Q: A phenylalanine, with tyrosines nearby, marks this helical site on a STAS/SEC14 domain-containing protein from Ignavibacteria.

The target is: MPHISAYNSGLGIIETKYSGIVTFNEIVEFSSEVILTAIENDCFFTLGDYSEAEVEITTLEIYKMPKIIADKIAPLGIHPHKFKRAFVIAEHQKDFYFFETVTLNSGQNAKIFGTVEKARNWLLDK

The starting 82-residue minibinder is: MSEEERERAAEKILDLLLRRLEERVDSEGFSSEEERREALHRLFSSKVPEVDRIMDRYLSSGSSSSSVSSVLRELLDVILSD

The predicted pose of the binder on its target:
Amino acid sequence: MPHISAYNSGLGIIETKYSGIVTFNEIVEFSSEVILTAIENDCFFTLGDYSEAEVEITTLEIYKMPKIIADKIAPLGIHPHKFKRAFVIAEHQKDFYFFETVTLNSGQNAKIFGTVEKARNWLLDK
Amino acid sequence: MSEEERERAAEKILDLLLRRLEERVDSEGFSSEEERREALHRLFSSKVPEVDRIMDRYLSSGSSSSSVSSVLRELLDVILSD
């Protein structure tokens, strides 16, 4: 499952683009890379671009995801709310509206968009 | 019941809960998909703390072994309450 991740220093955003089929375990594994990159660059604005990927996760996996991510962040002495996370999801994968709900209720700042441009604008308050 | 079987049951329970929430929201007759999605979002959000408590108890295999039907009944009571 290929992914391309880069700290966009011009925008102050960590951007990761995914392709192919992306599973729950892969999202959890990749989140560790993004968290480390965030700390290394002192940047807590992240953009995950799944627009060309097929995300294959179950309802239970979506439900469990926010706690798993928070458990990765908390030992680092960083409150999970410090992250602002945008996700770009293709319209045919509308099932992810549930993910946004569960994540916001856990106190984590996340939102889903249909385009990279809208996601960047939200992250940058534009 | 094995951990794998509990997780499979939990998945089915969540699928049923979401379907029941969708049916409840759809009975309201919203004029746009955006309004429907926002209503579903708010309804589920209002129930999350109680759902989390019940699901954590079930998935964690604490000191009690709740039956699947008992957990489903508890969760349905939560999401159907006003």

What kind of evidence is there?

A: Every structure and binding effect here is predicted, and none is measured. Each round mutates the best binder so far, called the reference, and is compared with it.

Q: What do L14M in the binder's first helix and F44Y in its second do?

A: Computed binding falls sharply. Originally L14 rests against target T59, L60 and Y63, and F44 against target F98 and T101. The mutant cannot be placed reliably, so contacts offer no explanation.

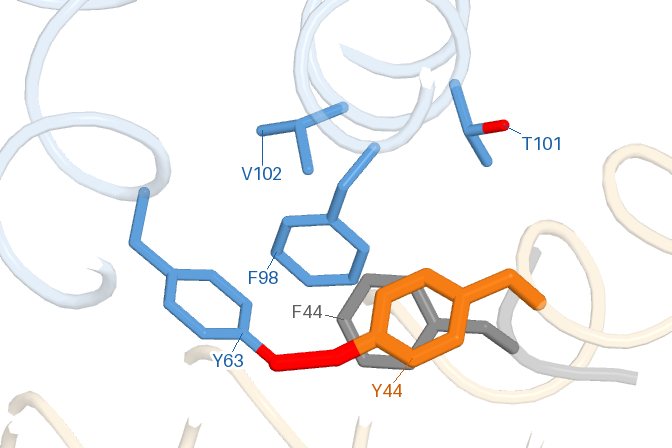
F44Y near target Y63, F98, T101 and V102, with the old side chain gray, the new orange and target residues blue. Each close-up shows one of several predicted models, with close polar atoms joined by dashes; the text follows the consensus of the predictions, so the two can differ.

Q: What about D15R with L40Q?

A: They are predicted to be helpful and enter the reference. Position 15 loses its hydrogen bond to target T59 and position 40 leaves target Y97, while binder E11 gains a bond to T59. These changes do not clearly explain the benefit.

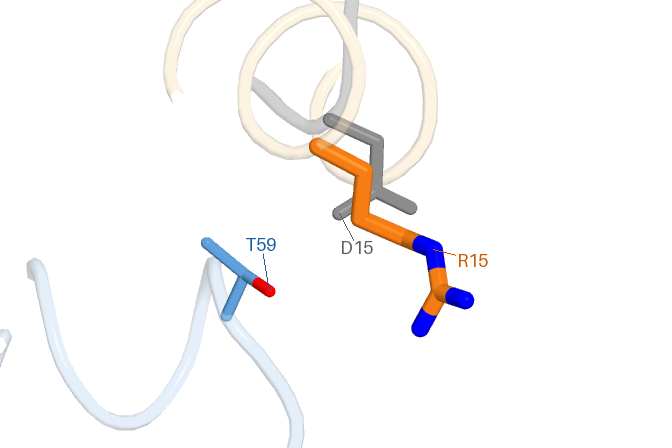
D15R beside target T59.

Q: And V48K, in the second helix?

A: It is strongly disfavored by the calculation. V48 lies against target N105, and the mutant has no dependable pose. A long, charged side chain may fit poorly in these surroundings.

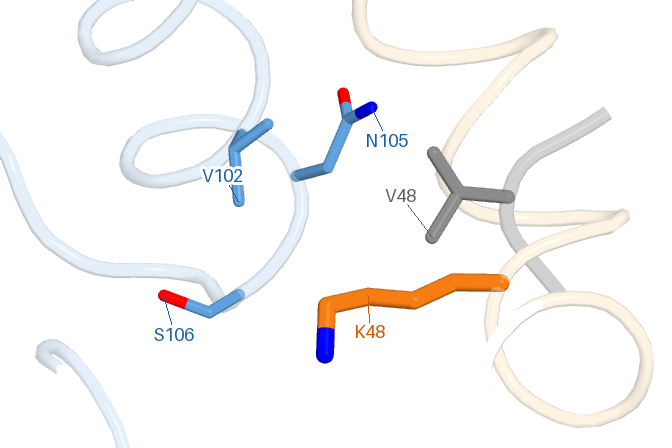
V48K near target V102, N105 and S106.

Q: How do E11D, F44Y and S45G fare?

A: This design is predicted to bind more tightly and becomes the reference. The shorter D11 keeps hydrogen bonds to the backbone of target T59 and L60, Y44 additionally reaches target V102, and G45 grazes target N105. Binder H41 gains bonds to target E100 and N105. No mutation can be credited alone.

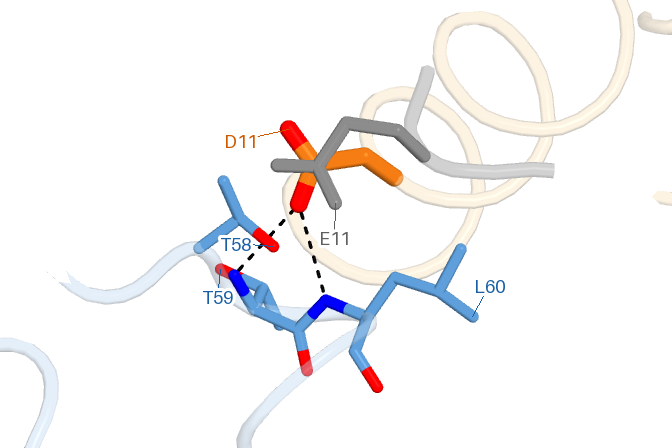
E11D beside target T58, T59 and L60.

Q: What happens with L14I and Y44Q?

A: Computed binding drops steeply. I14 keeps leucine's partners, whereas Q44 hydrogen-bonds to target T101 but abandons F98 and V102. Losing the aromatic ring is the likelier cause.

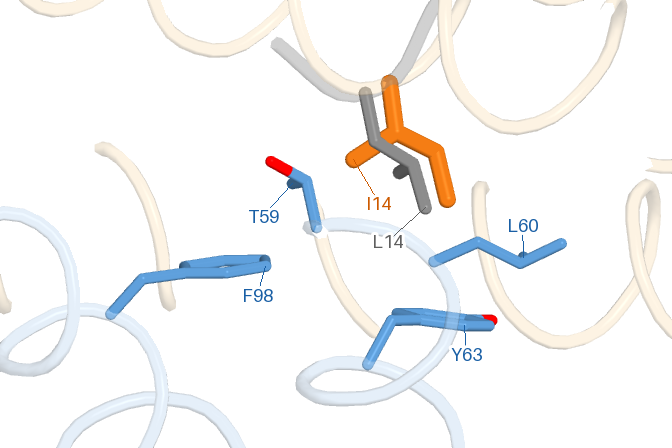
L14I among target T59, L60, Y63 and F98.

Q: And R37Q alone, in the second helix?

A: It is predicted to weaken binding. Glutamine still meets target Y97 but loses arginine's salt bridge to E100 and hydrogen bond to the I112 backbone. Binder H41 also loses its bonds to target E100 and T101, suggesting that these binder positions are coupled.

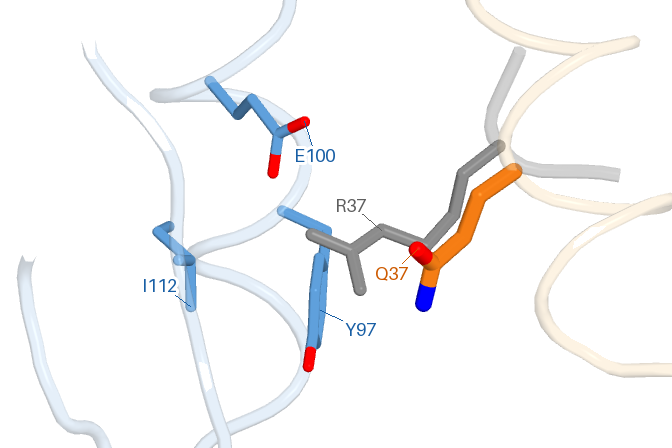
R37Q near target Y97, E100 and I112.

Q: What follows from E7R with Y44F?

A: The pair is predicted to be harmful. E7's salt bridge with target K64 gives way to neighboring positive charges, and F44, lacking the hydroxyl, loses target V102. Either could contribute.

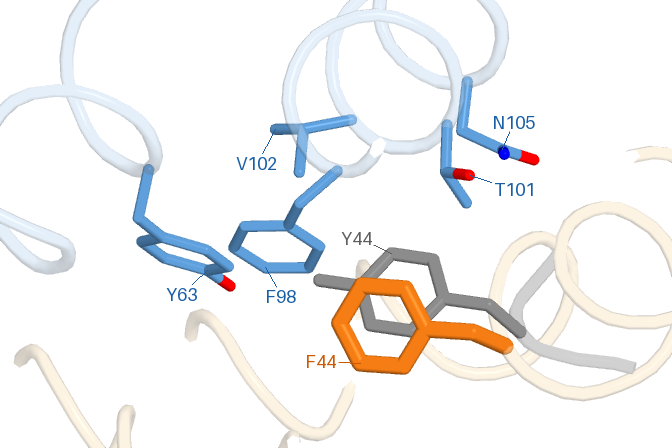
Y44F among target Y63, F98, T101, V102 and N105.

Q: How does H41N do?

A: The calculation favors it, and it joins the reference. Asparagine retains the hydrogen bonds to target E100, T101 and N105, while binder Q40 gains one to T101. The smaller amide may let this polar cluster fit better.

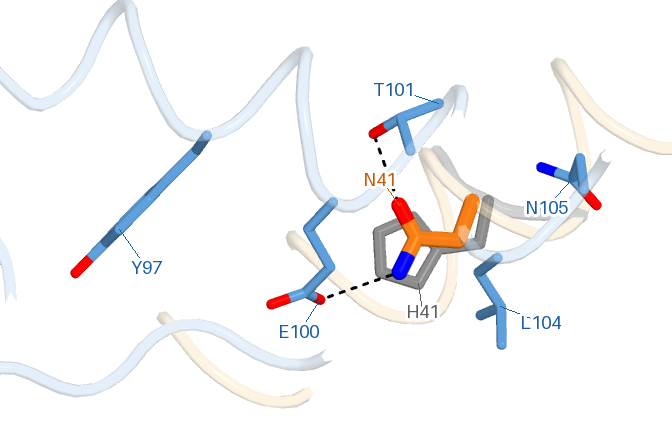
H41N among target Y97, E100, T101, L104 and N105.

Q: What about A10V, E33L and E34Q?

A: Computed binding goes down. The bulkier V10 only brushes target L60, L33 loses a faint contact with target Y97, and neutral Q34 gives up the salt bridge to target K111. Binder E7's bridge to target K64 also disappears, so lost charge pairing may matter.

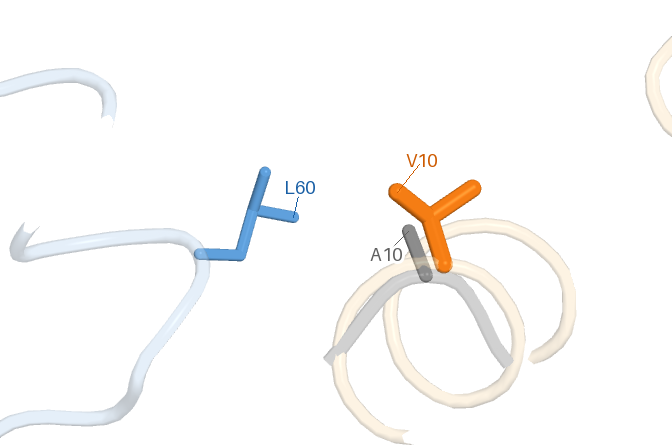
A10V beside target L60.

Q: And the reversal D11E?

A: It is predicted to be harmless, with no clear gain, so D11 stays. Both acids bond to the backbone of target T59 and L60. This suggests that the fourth round's benefit owes more to F44Y, S45G or both.

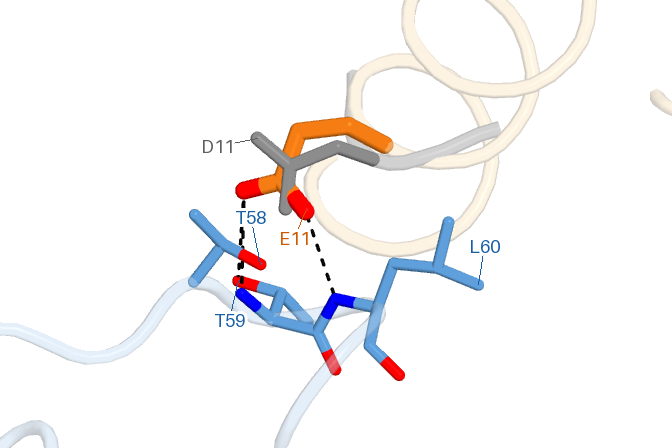
D11E beside target T58, T59 and L60.

Q: What do R15Q and D52L do?

A: They are predicted to weaken binding greatly. Q15 loosens contact with target T59, and L52 trades a hydrogen bond to target Y63 for packing against Y63, F98, V102 and N105. The binder shifts and loses its bridge to target K111, so the extra packing may come at the expense of the overall fit.

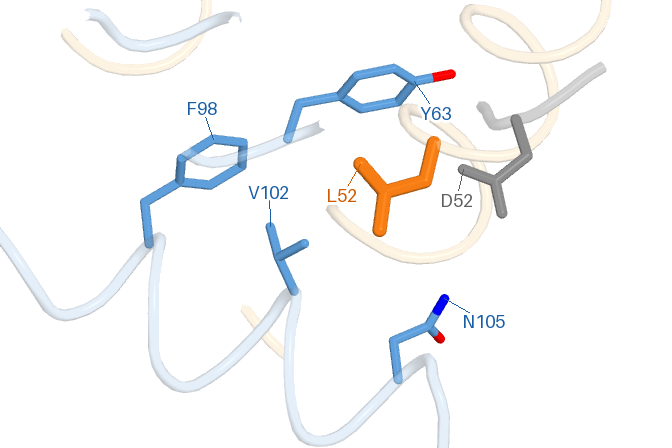
D52L near target Y63, F98, V102 and N105.

Q: How about Y44E with M55F?

A: The calculation strongly disfavors them. E44 offers only a hydrogen bond to target T101, where tyrosine covers F98, T101, V102 and N105. Position 55 moves from target Y63 to L60, and the binder changes position. A carboxylate probably suits the ring's largely nonpolar patch poorly.

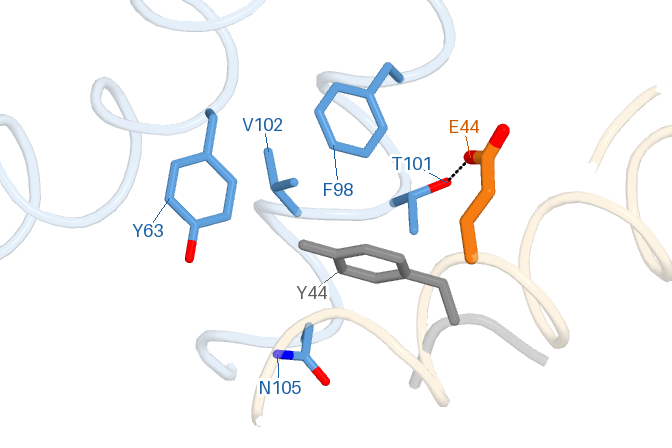
Y44E among target Y63, F98, T101, V102 and N105.

Q: And L14Q, L18W and N41I together?

A: This design is predicted to bind much more weakly. Polar Q14 loses target L60, and I41's side chain cannot hydrogen-bond to target E100 or T101. W18 spreads from target F98 onto Y97 and T101, apparently without compensating.

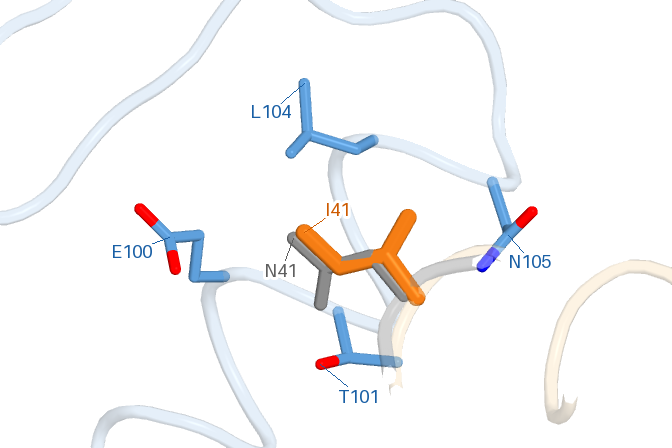
N41I near target E100, T101, L104 and N105.

Q: What does L14V do by itself?

A: Computed binding is about unchanged, and the reference keeps L14. Valine holds target T59 and L60 and exchanges Y63 for F98, so a smaller nonpolar side chain seems acceptable.

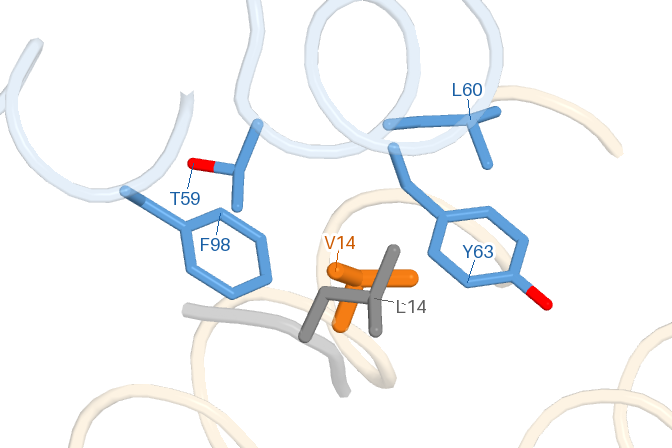
L14V among target T59, L60, Y63 and F98.

Q: What if R37Q and V48K are combined?

A: Computed binding goes up, and both enter the reference. Q37 gives up the salt bridge to target E100 but packs against it and hydrogen-bonds to T101 and the Y97 backbone. K48 touches target N105, as valine does. Each is disfavored alone in an earlier reference, so the difference may lie in their pairing or in intervening mutations such as H41N.

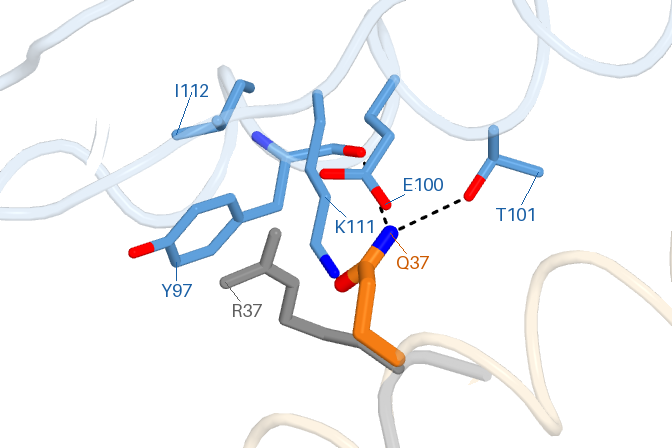
R37Q near target Y97, E100, T101, K111 and I112.

Q: What about G45R and L59Y, both in the binder's second helix?

A: They are predicted to be very harmful. Binder G45 and L59 only skim target N105 and L60, respectively. Larger side chains might crowd the interface, but without a reliable mutant pose that remains a guess.

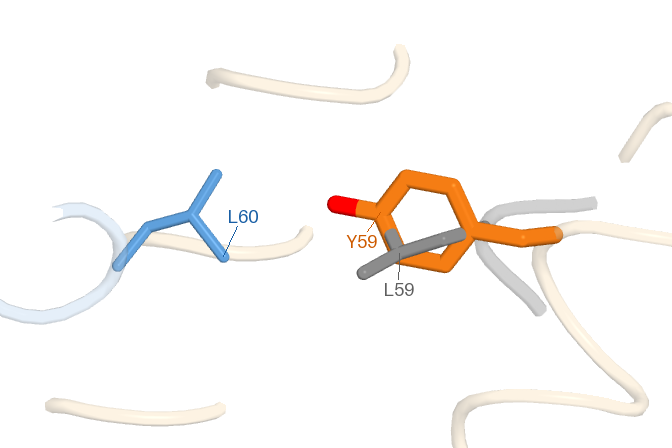
Binder L59Y beside target L60, with the variant laid onto the earlier design's pose.

Q: How do L18R, Q40I and the third helix's S69A fare?

A: Computed binding declines. R18 keeps target F98 and adds a salt bridge to D95, but I40 loses the hydrogen bond to target T101, and binder Q37 loses its bond to target Y97. Binder position 69 has no lasting contact either way. Disruption of the polar cluster may outweigh the new bridge.

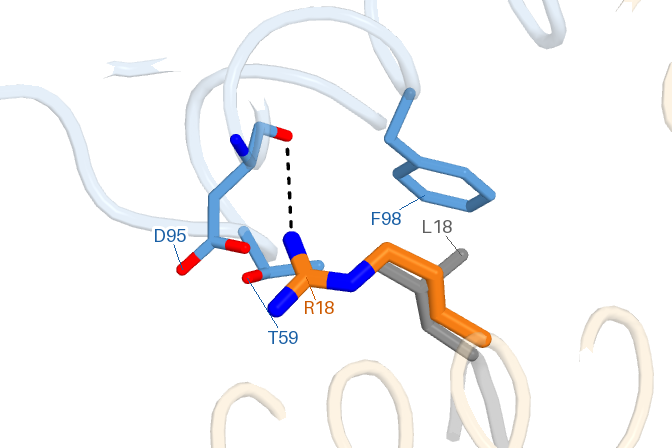
L18R near target T59, D95 and F98.

Q: And L18F with E34M?

A: They are predicted to be roughly neutral, so the reference stands. F18 adds target V102 to its F98 contact, while M34 loses the bridge to target K111 and binder Y44 loses F98. Gains and losses may cancel.

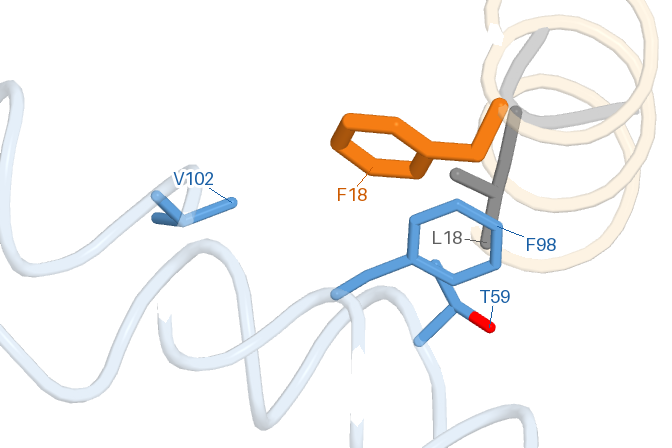
L18F near target T59, F98 and V102.

Q: Which design is best overall?

A: The one from round fifteen, predicted to bind far more tightly than the start. It carries E11D, D15R, R37Q, L40Q, H41N, F44Y, S45G and V48K, and its interface is confidently modelled.

Its sequence is: MSEEERERAADKILRLLLRRLEERVDSEGFSSEEERQEAQNRLYGSKKPEVDRIMDRYLSSGSSSSSVSSVLRELLDVILSD

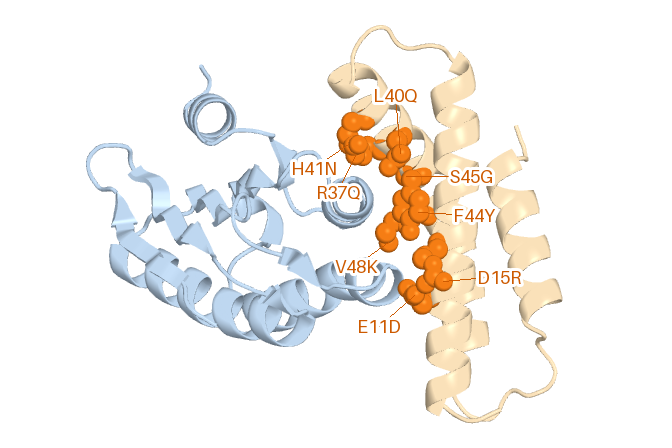
The final complex, with the target pale blue, the binder pale orange and side chains that differ from the start as orange spheres.

Q: What does this target want from a binder?

A: The predictions favor nonpolar packing bordered by hydrogen bonds. Binder position 44 suits an aromatic ring, apparently best tyrosine, over target F98, T101 and V102. Leucine or valine at 14 covers target T59 and L60, and a nonpolar residue at 18 meets F98. Amides at 37, 40 and 41 bond around target T101, with Q37 favored only alongside N41 and K48. Either acid at 11 engages the target backbone, while binder E7 and D52 pair with target K64 and Y63. Binder E34's bridge to K111 seems more expendable.

The calculation disfavors designs that remove the ring at 44, put a positive charge at 7, make 40, 41 or 52 nonpolar, or enlarge binder positions 45 and 59. Those warnings all come from combined mutations, so each individual cause remains an inference.